The target is the HTH-type transcriptional repressor KstR2 C-terminal domain-containing protein from Streptomyces.

Target sequence: MGPLLSRARQIADLDTDPLLRLRLLSESLPSIIFRRLDHIWVYEHGYRSPSGAELKTLLGKRSDFGQVISGLLTEAVDQGTFRAMPPRLATLQFLNLHNHTYQWVRTDGQWDAAFLSREYCATLFRGSGAPDHALPKLEKQAEAFKHDHPELPLDPEAGWNPPPAT

Starting minibinder sequence: SREREREIFLFALDRFHAMLNDGFTREEFRRELYETYPSLANSRLGDELFDFFEDLPILFGPFQ

Computed backbone of the complex, before any changes:
Amino acid sequence: MGPLLSRARQIADLDTDPLLRLRLLSESLPSIIFRRLDHIWVYEHGYRSPSGAELKTLLGKRSDFGQVISGLLTEAVDQGTFRAMPPRLATLQFLNLHNHTYQWVRTDGQWDAAFLSREYCATLFRGSGAPDHALPKLEKQAEAFKHDHPELPLDPEAGWNPPPAT
Amino acid sequence: SREREREIFLFALDRFHAMLNDGFTREEFRRELYETYPSLANSRLGDELFDFFEDLPILFGPFQ
């Protein structure tokens, strides 16, 4: 299991609001994109299409991460913060918005990972029914989390050590 | 060079994908990489690529 899925499960297991967990996990995605931008371009534009068994395995890994996102979205719906939405479509909307960043972002540009996550989540969560006043509170909570939990950097590859490292 | 870095990346990705269904370890992946590119054996590149390839299908791929 790689750093992204491992960090996503750690974040999903936090005893906190699902919007905060989604916001923290959201920031991990542009963080990896910035770190690995050249590799992502090579993969998307230079690698052969996977075959049947390879494709099935790759789709399985994608499904595992999608279930983490879908679970958090379902929690937000169940608590009444989000409107009812088809869970697979909501998960795809979340992932597609974040992942498409690689096509246009510049590593020397004006927007960092935290800014992109804030803007993406504001759009997605407002569209899902979150009230406007929840969004500034969410950003304050995300900044406090990053300050209070240096052991869980939102860039999943920052300081990553395979078990049993700290 | 960027061309050499791309070659190393594509070699490593091909080896990782070829082993997806055979249940192979990080150590085996590193061994294959460093046998082909011995000058990299003292680097963290093998670990970094293995970790990235474990996450890569979550984010990107021809099925996106």

All structures and outcomes described here are computed predictions about the interface, not measurements.

The first design carried L49N, in the binder's third helix, where leucine only grazed target H39. The edit registered as making little difference to predicted affinity, and the starting sequence remained the current lead. The asparagine formed a hydrogen bond to target R36, but binder N21 lost one to target T57, so the changes may have offset each other.

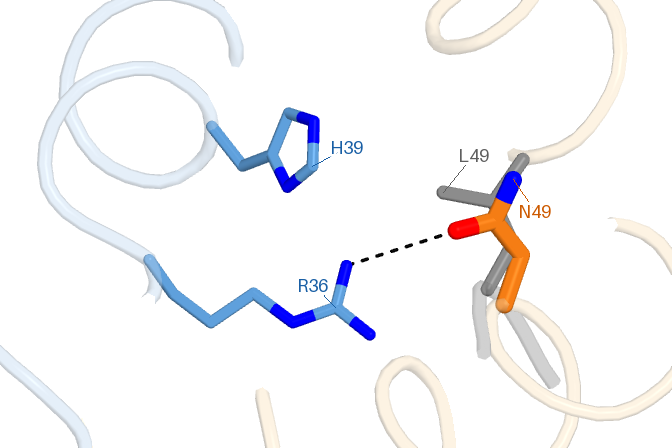
L49N beside target R36 and H39, with the old side chain gray, the new one orange and target residues blue. Dashes in these pictures mark polar contacts in a single prediction; the discussion ignores those that don't recur across predictions.

D51W replaced a third-helix aspartate that lay against target P3 and W160 and hydrogen-bonded to the latter. When it entered the current lead, predicted binding declined sharply. No reliable binding pose emerged, so the cause is uncertain, although tryptophan both removed the carboxylate and added considerable bulk.

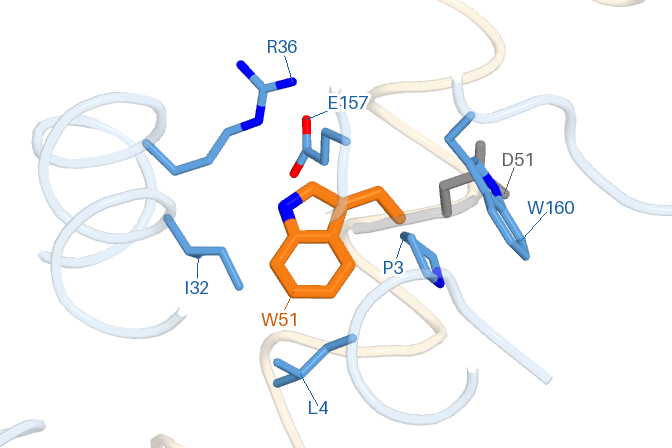
D51W with target P3, L4, R36 and W160.

Next door, F52E changed a phenylalanine that rested against target R36, H39 and I40. This edit was predicted to be highly beneficial for binding, and the design became the current lead. Glutamate gave up I40 but stayed against R36 and H39, adding a salt bridge to the arginine and a hydrogen bond to the histidine. These polar partners were probably better served by a carboxylate than by a nonpolar ring.

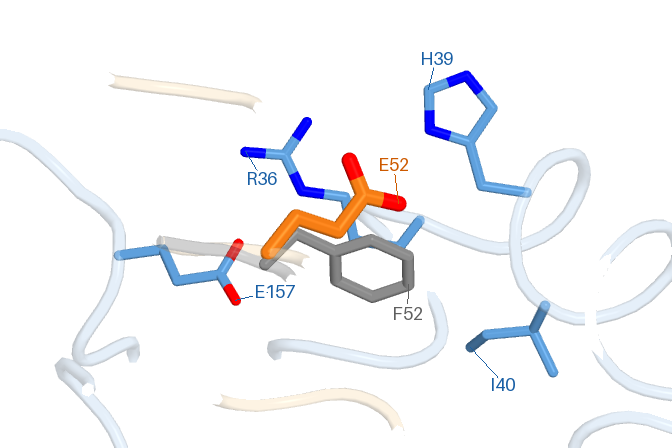
F52E with target R36, H39 and I40.

E54T/F63Y altered a third-helix glutamate that touched target G2 and paired with target K61, along with a terminal-loop phenylalanine nestled among target P50, L55, L58, L59 and R62. The prediction pointed to a loss of affinity. Threonine kept only G2, and tyrosine only R62. Either the broken salt bridge or the vacated hydrophobic patch could have been responsible.

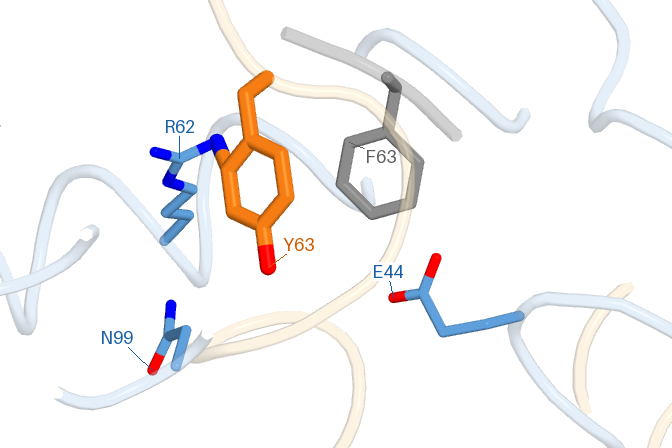
F63Y with target E44, R62 and N99, the old binder laid onto the new pose.

F9L/F60V reduced two aromatic side chains. Binder F9, in the first helix, touched target H39 and V42, while F60, in the terminal loop, sat among target I33, I40, Y43, E44, N99 and Y102. With both edits introduced, modelled binding fell steeply, and the binder could not be placed with confidence. Valine seemed too small to fill the space around F60, but its effect was not separated from that of F9L.

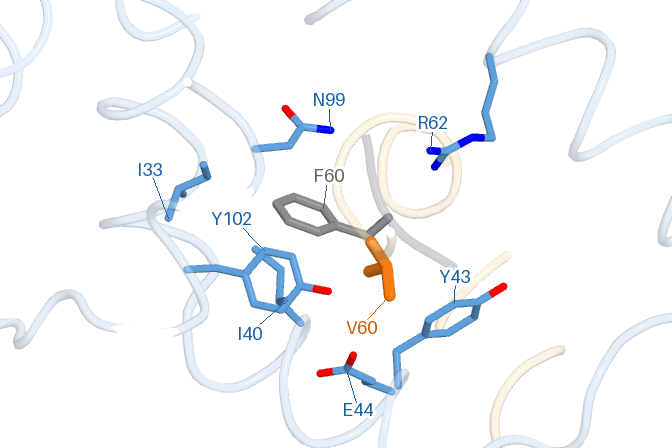
F60V with target I33, I40, Y43, N99 and Y102.

E54I revisited the binder glutamate beside target G2 and K61, this time alone. It was predicted to be detrimental to binding. Like threonine, isoleucine retained G2 but could not form the salt bridge, suggesting that pairing with the lysine was this position's main contribution.

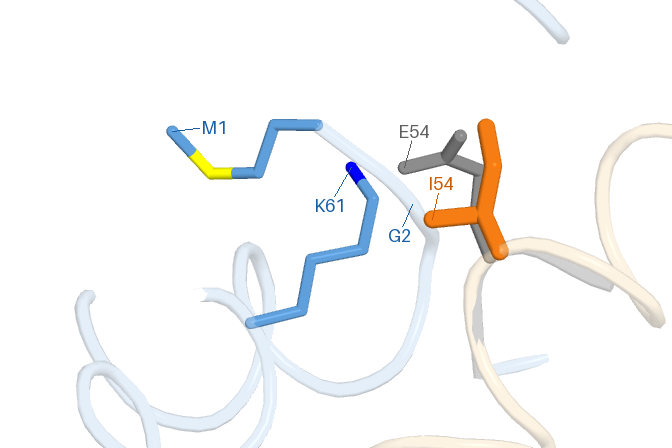
E54I with target M1, G2 and K61.

At the end of the third helix, L59F enlarged a leucine that touched target L29 and L95 and hydrogen-bonded through its backbone to target N99. The computed result was a drop in affinity. Phenylalanine preserved those interactions and added packing against target H98 and N99, so its contacts did not explain the decline.

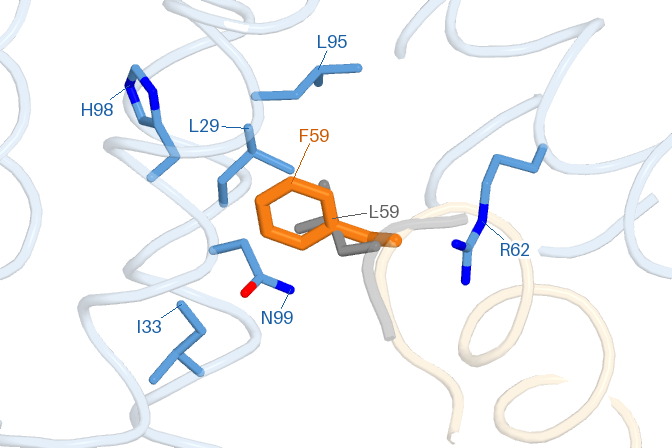
L59F with target L29, L95, H98 and N99.

G61I gave a side chain to a terminal-loop glycine whose backbone hydrogen-bonded to target E44. On its introduction, predicted binding weakened. The bond survived, and isoleucine reached target P50, L58, L59 and R62, but a backbone bond to target R62 passed from binder F60 to binder L59. The loop may have depended on glycine's small size and conformational freedom.

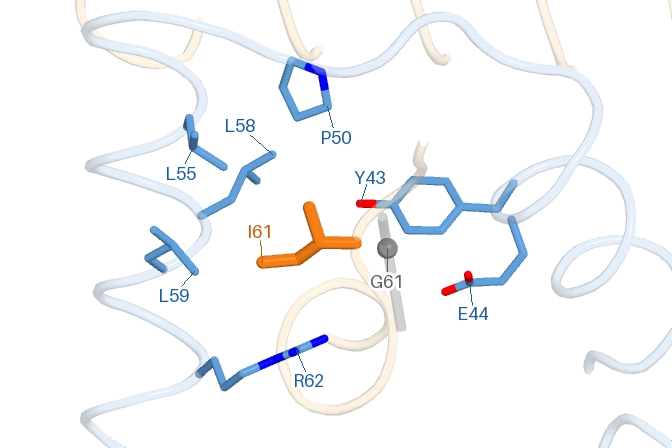
G61I with target E44, P50, L58, L59 and R62.

L13W/G61K changed the same glycine together with a first-helix leucine that leaned on target Y43 and Y47. The pair was predicted to be severely detrimental to binding. Tryptophan kept both tyrosines, whereas lysine lost the bond to target E44 and lay against the similarly charged target R62. Binder F60 also parted from target I33. A disturbed loop was again plausible, although L13W could have contributed.

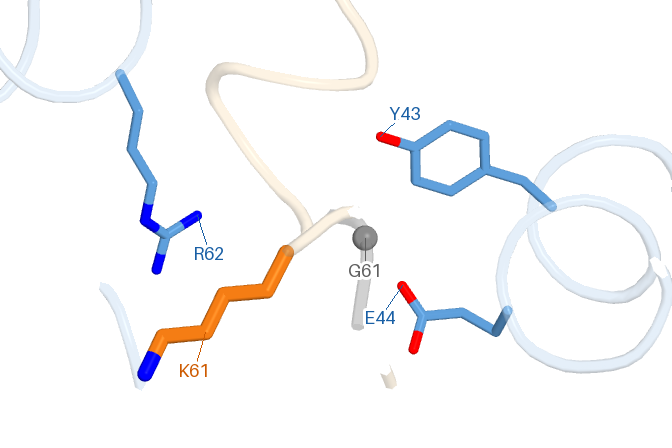
G61K with target Y43, E44 and R62.

In the first helix, R6M/D14E replaced an arginine touching target V42 and an aspartate that met target Y47 and formed a salt bridge with target R48. Modelled affinity was about unchanged, and the edits were not carried forward. Methionine still touched V42, and glutamate still paired with R48 despite leaving Y47, so the interactions that mattered were apparently preserved.

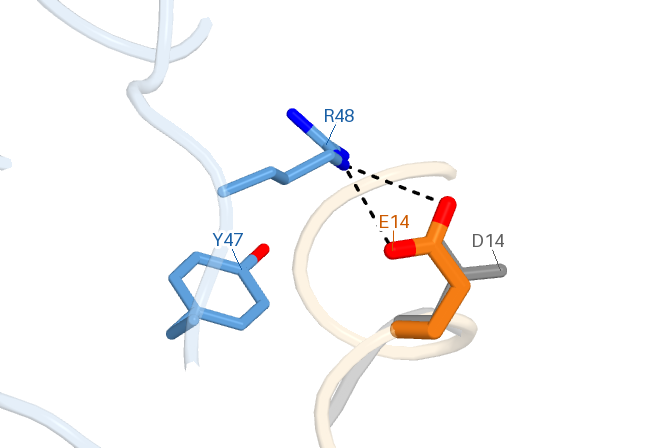
D14E with target Y47 and R48.

D55T changed a third-helix aspartate that sat against target P3 and L4 and hydrogen-bonded to the L4 backbone, close to the like charge of target E157. With threonine in the current lead, predicted binding declined. The new residue touched target L4 and I32 but lacked the hydrogen bond, which was probably worth more than any relief from charge repulsion.

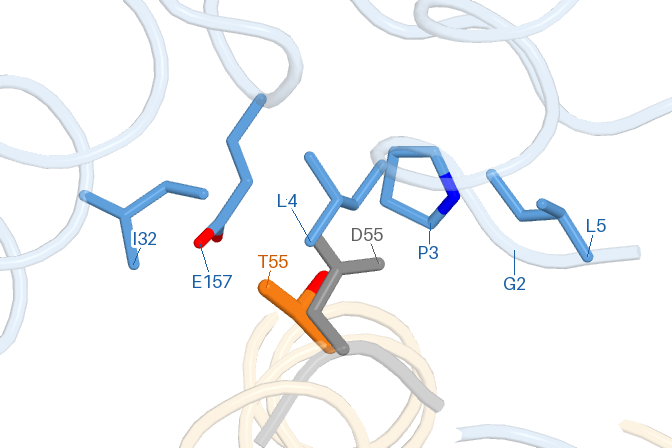
D55T with target P3, L4, I32 and E157.

L59S put a small polar residue in place of the binder leucine that met target L29 and L95. It was predicted to harm binding greatly, and no dependable pose was obtained. Taken with L59F, this suggested a need for a hydrophobic side chain of roughly leucine's size and shape.

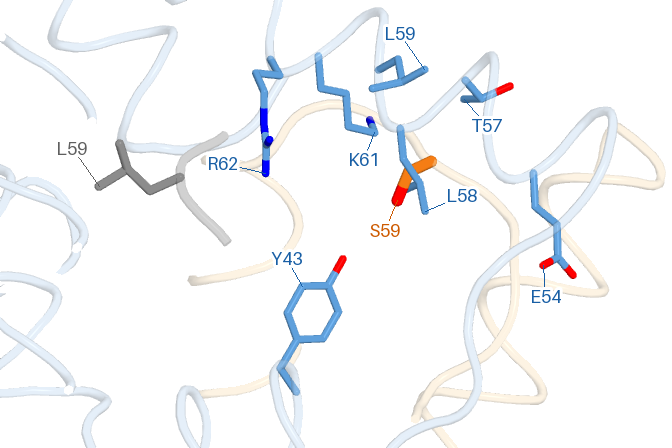
L59S laid onto the earlier design's pose, with target Y43, L58, K61 and R62.

D55L returned to the binder aspartate bonded to the backbone of target L4. The prediction indicated a large loss of affinity. Like threonine, leucine touched target L4 and I32 without making the hydrogen bond, and this time the binder also shifted on the target. The aspartate may have helped fix the helix in place, a directional role that nonpolar contact fills poorly.

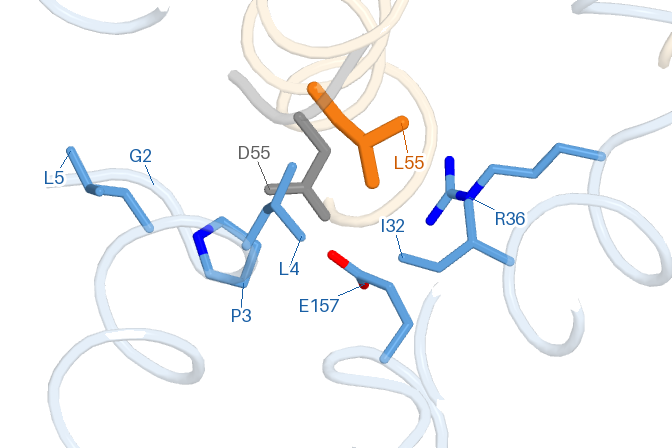
D55L with target P3, L4, I32 and E157.

P57E/F63E replaced a third-helix proline, which touched target L58 and bonded through its backbone to target R62, and the loop phenylalanine on the patch around target L55, L58 and L59. Once both glutamates were present, computed binding dropped sharply. Binder E57 hydrogen-bonded to target Y43 and binder E63 paired with target R62, but the pose moved and binder D14 lost its salt bridge to target R48. The new polar bonds probably could not compensate for lost hydrophobic packing and altered geometry.

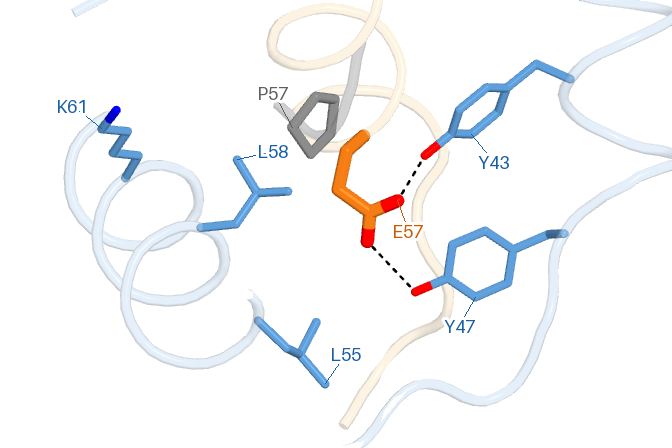
P57E with target Y43, Y47 and L58.

H17Y enlarged a first-helix histidine that hydrogen-bonded to target Y47 and also touched target L58. The edit was predicted to impair binding. Tyrosine lay along target G46, Y47 and R48 without that bond, and binder L13 lost contact with Y47. The smaller histidine ring seemed better placed to present a polar group here.

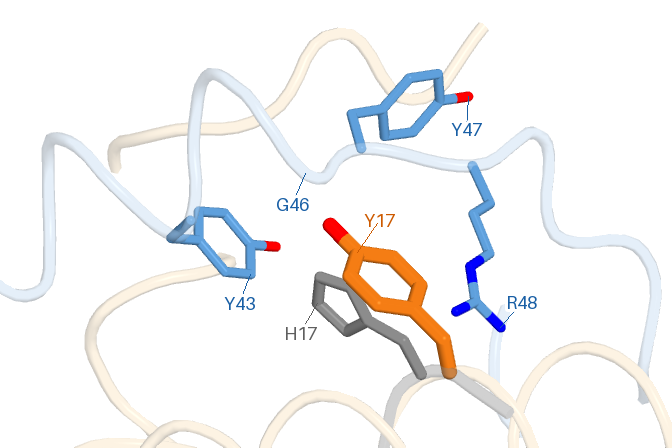
H17Y with target Y43, G46, Y47 and R48, the old binder laid onto the new pose.

E52D shortened the binder glutamate that engaged target R36 and H39. Affinity was computed to fall. Aspartate kept both the salt bridge and the hydrogen bond, but its charge now lay near target E157. Glutamate's extra methylene probably let it reach the same partners with less repulsion.

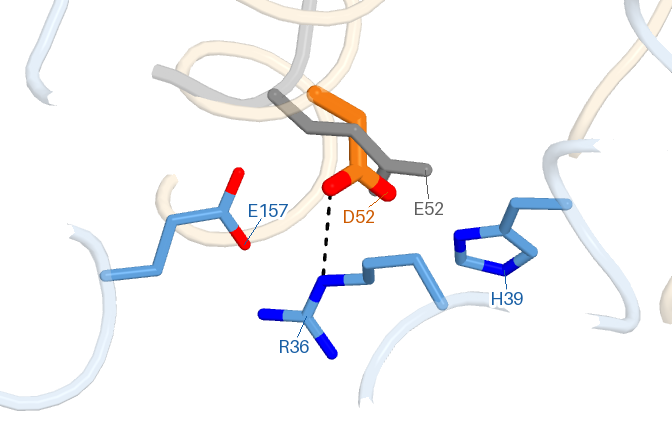
E52D with target R36, H39 and E157.

R6L/F53L changed the first-helix arginine on target V42 and a third-helix phenylalanine with no persistent target contact. When the pair was introduced, predicted binding improved, and this design became the current lead. Binder L6 touched target D38, while binder L53 still made no lasting contact. Farther away, binder H17 gained hydrogen bonds to target Y43 and E54. The first helix may have settled more favorably, but neither edit could be credited alone.

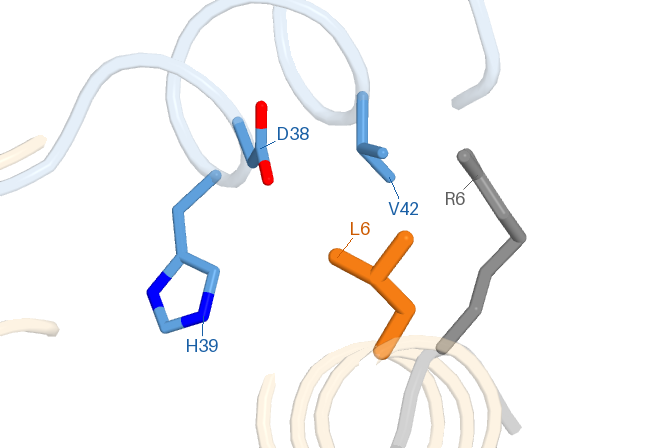
R6L with target D38, H39 and V42.

L20K/D51F replaced a first-helix leucine resting on target E54 and L58 and the aspartate bonded to target W160. The prediction showed a large affinity loss. Lysine gave up the leucine's packing and approached the like charge of target K61. Phenylalanine touched target M1, W160, P162 and P163 but made no hydrogen bond. Both edits could have hurt, and the result echoed the earlier aromatic replacement of binder D51.

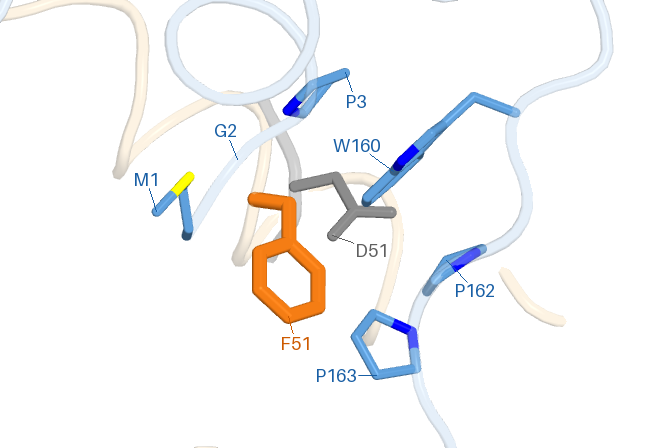
D51F with target M1, W160, P162 and P163.

The best design overall carried R6L/F52E/F53L. It had a confidently modelled interface and was predicted to bind far better than the starting minibinder.

Final sequence: SRERELEIFLFALDRFHAMLNDGFTREEFRRELYETYPSLANSRLGDELFDELEDLPILFGPFQ

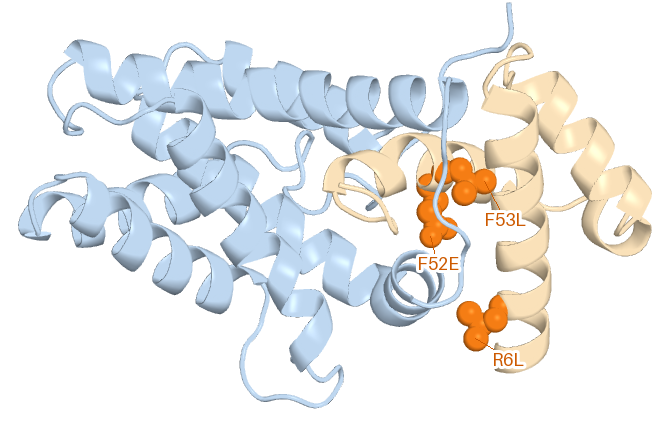
The final complex, with the target pale blue, the binder pale orange and the side chains changed by R6L/F52E/F53L as orange spheres.

Against this target, the predictions favored precisely placed acidic side chains along the binder's third helix: D51 for target W160, E52 for target R36 and H39, E54 for target K61, and D55 for the backbone of target L4. Length mattered as well as charge at position 52, where glutamate surpassed both phenylalanine and aspartate. Beyond these, they favored a largely hydrophobic end to the binder, with leucine at 59 and glycine at 61. Binder P57, F60 and F63 also appeared worth keeping, though each was changed only in a pair.

On the first helix, the preferred design laid nonpolar F9, L10, L13 and L20 across target V42, Y43, Y47 and L58, with a compact, hydrogen-bonding histidine at 17. Leucines at binder positions 6 and 53 were favored together. The predictions argued against trading the third helix's polar bonds for nonpolar contact, resizing binder L59 or adding bulk at G61, and, less certainly, against placing positive charge beside target K61 or R62.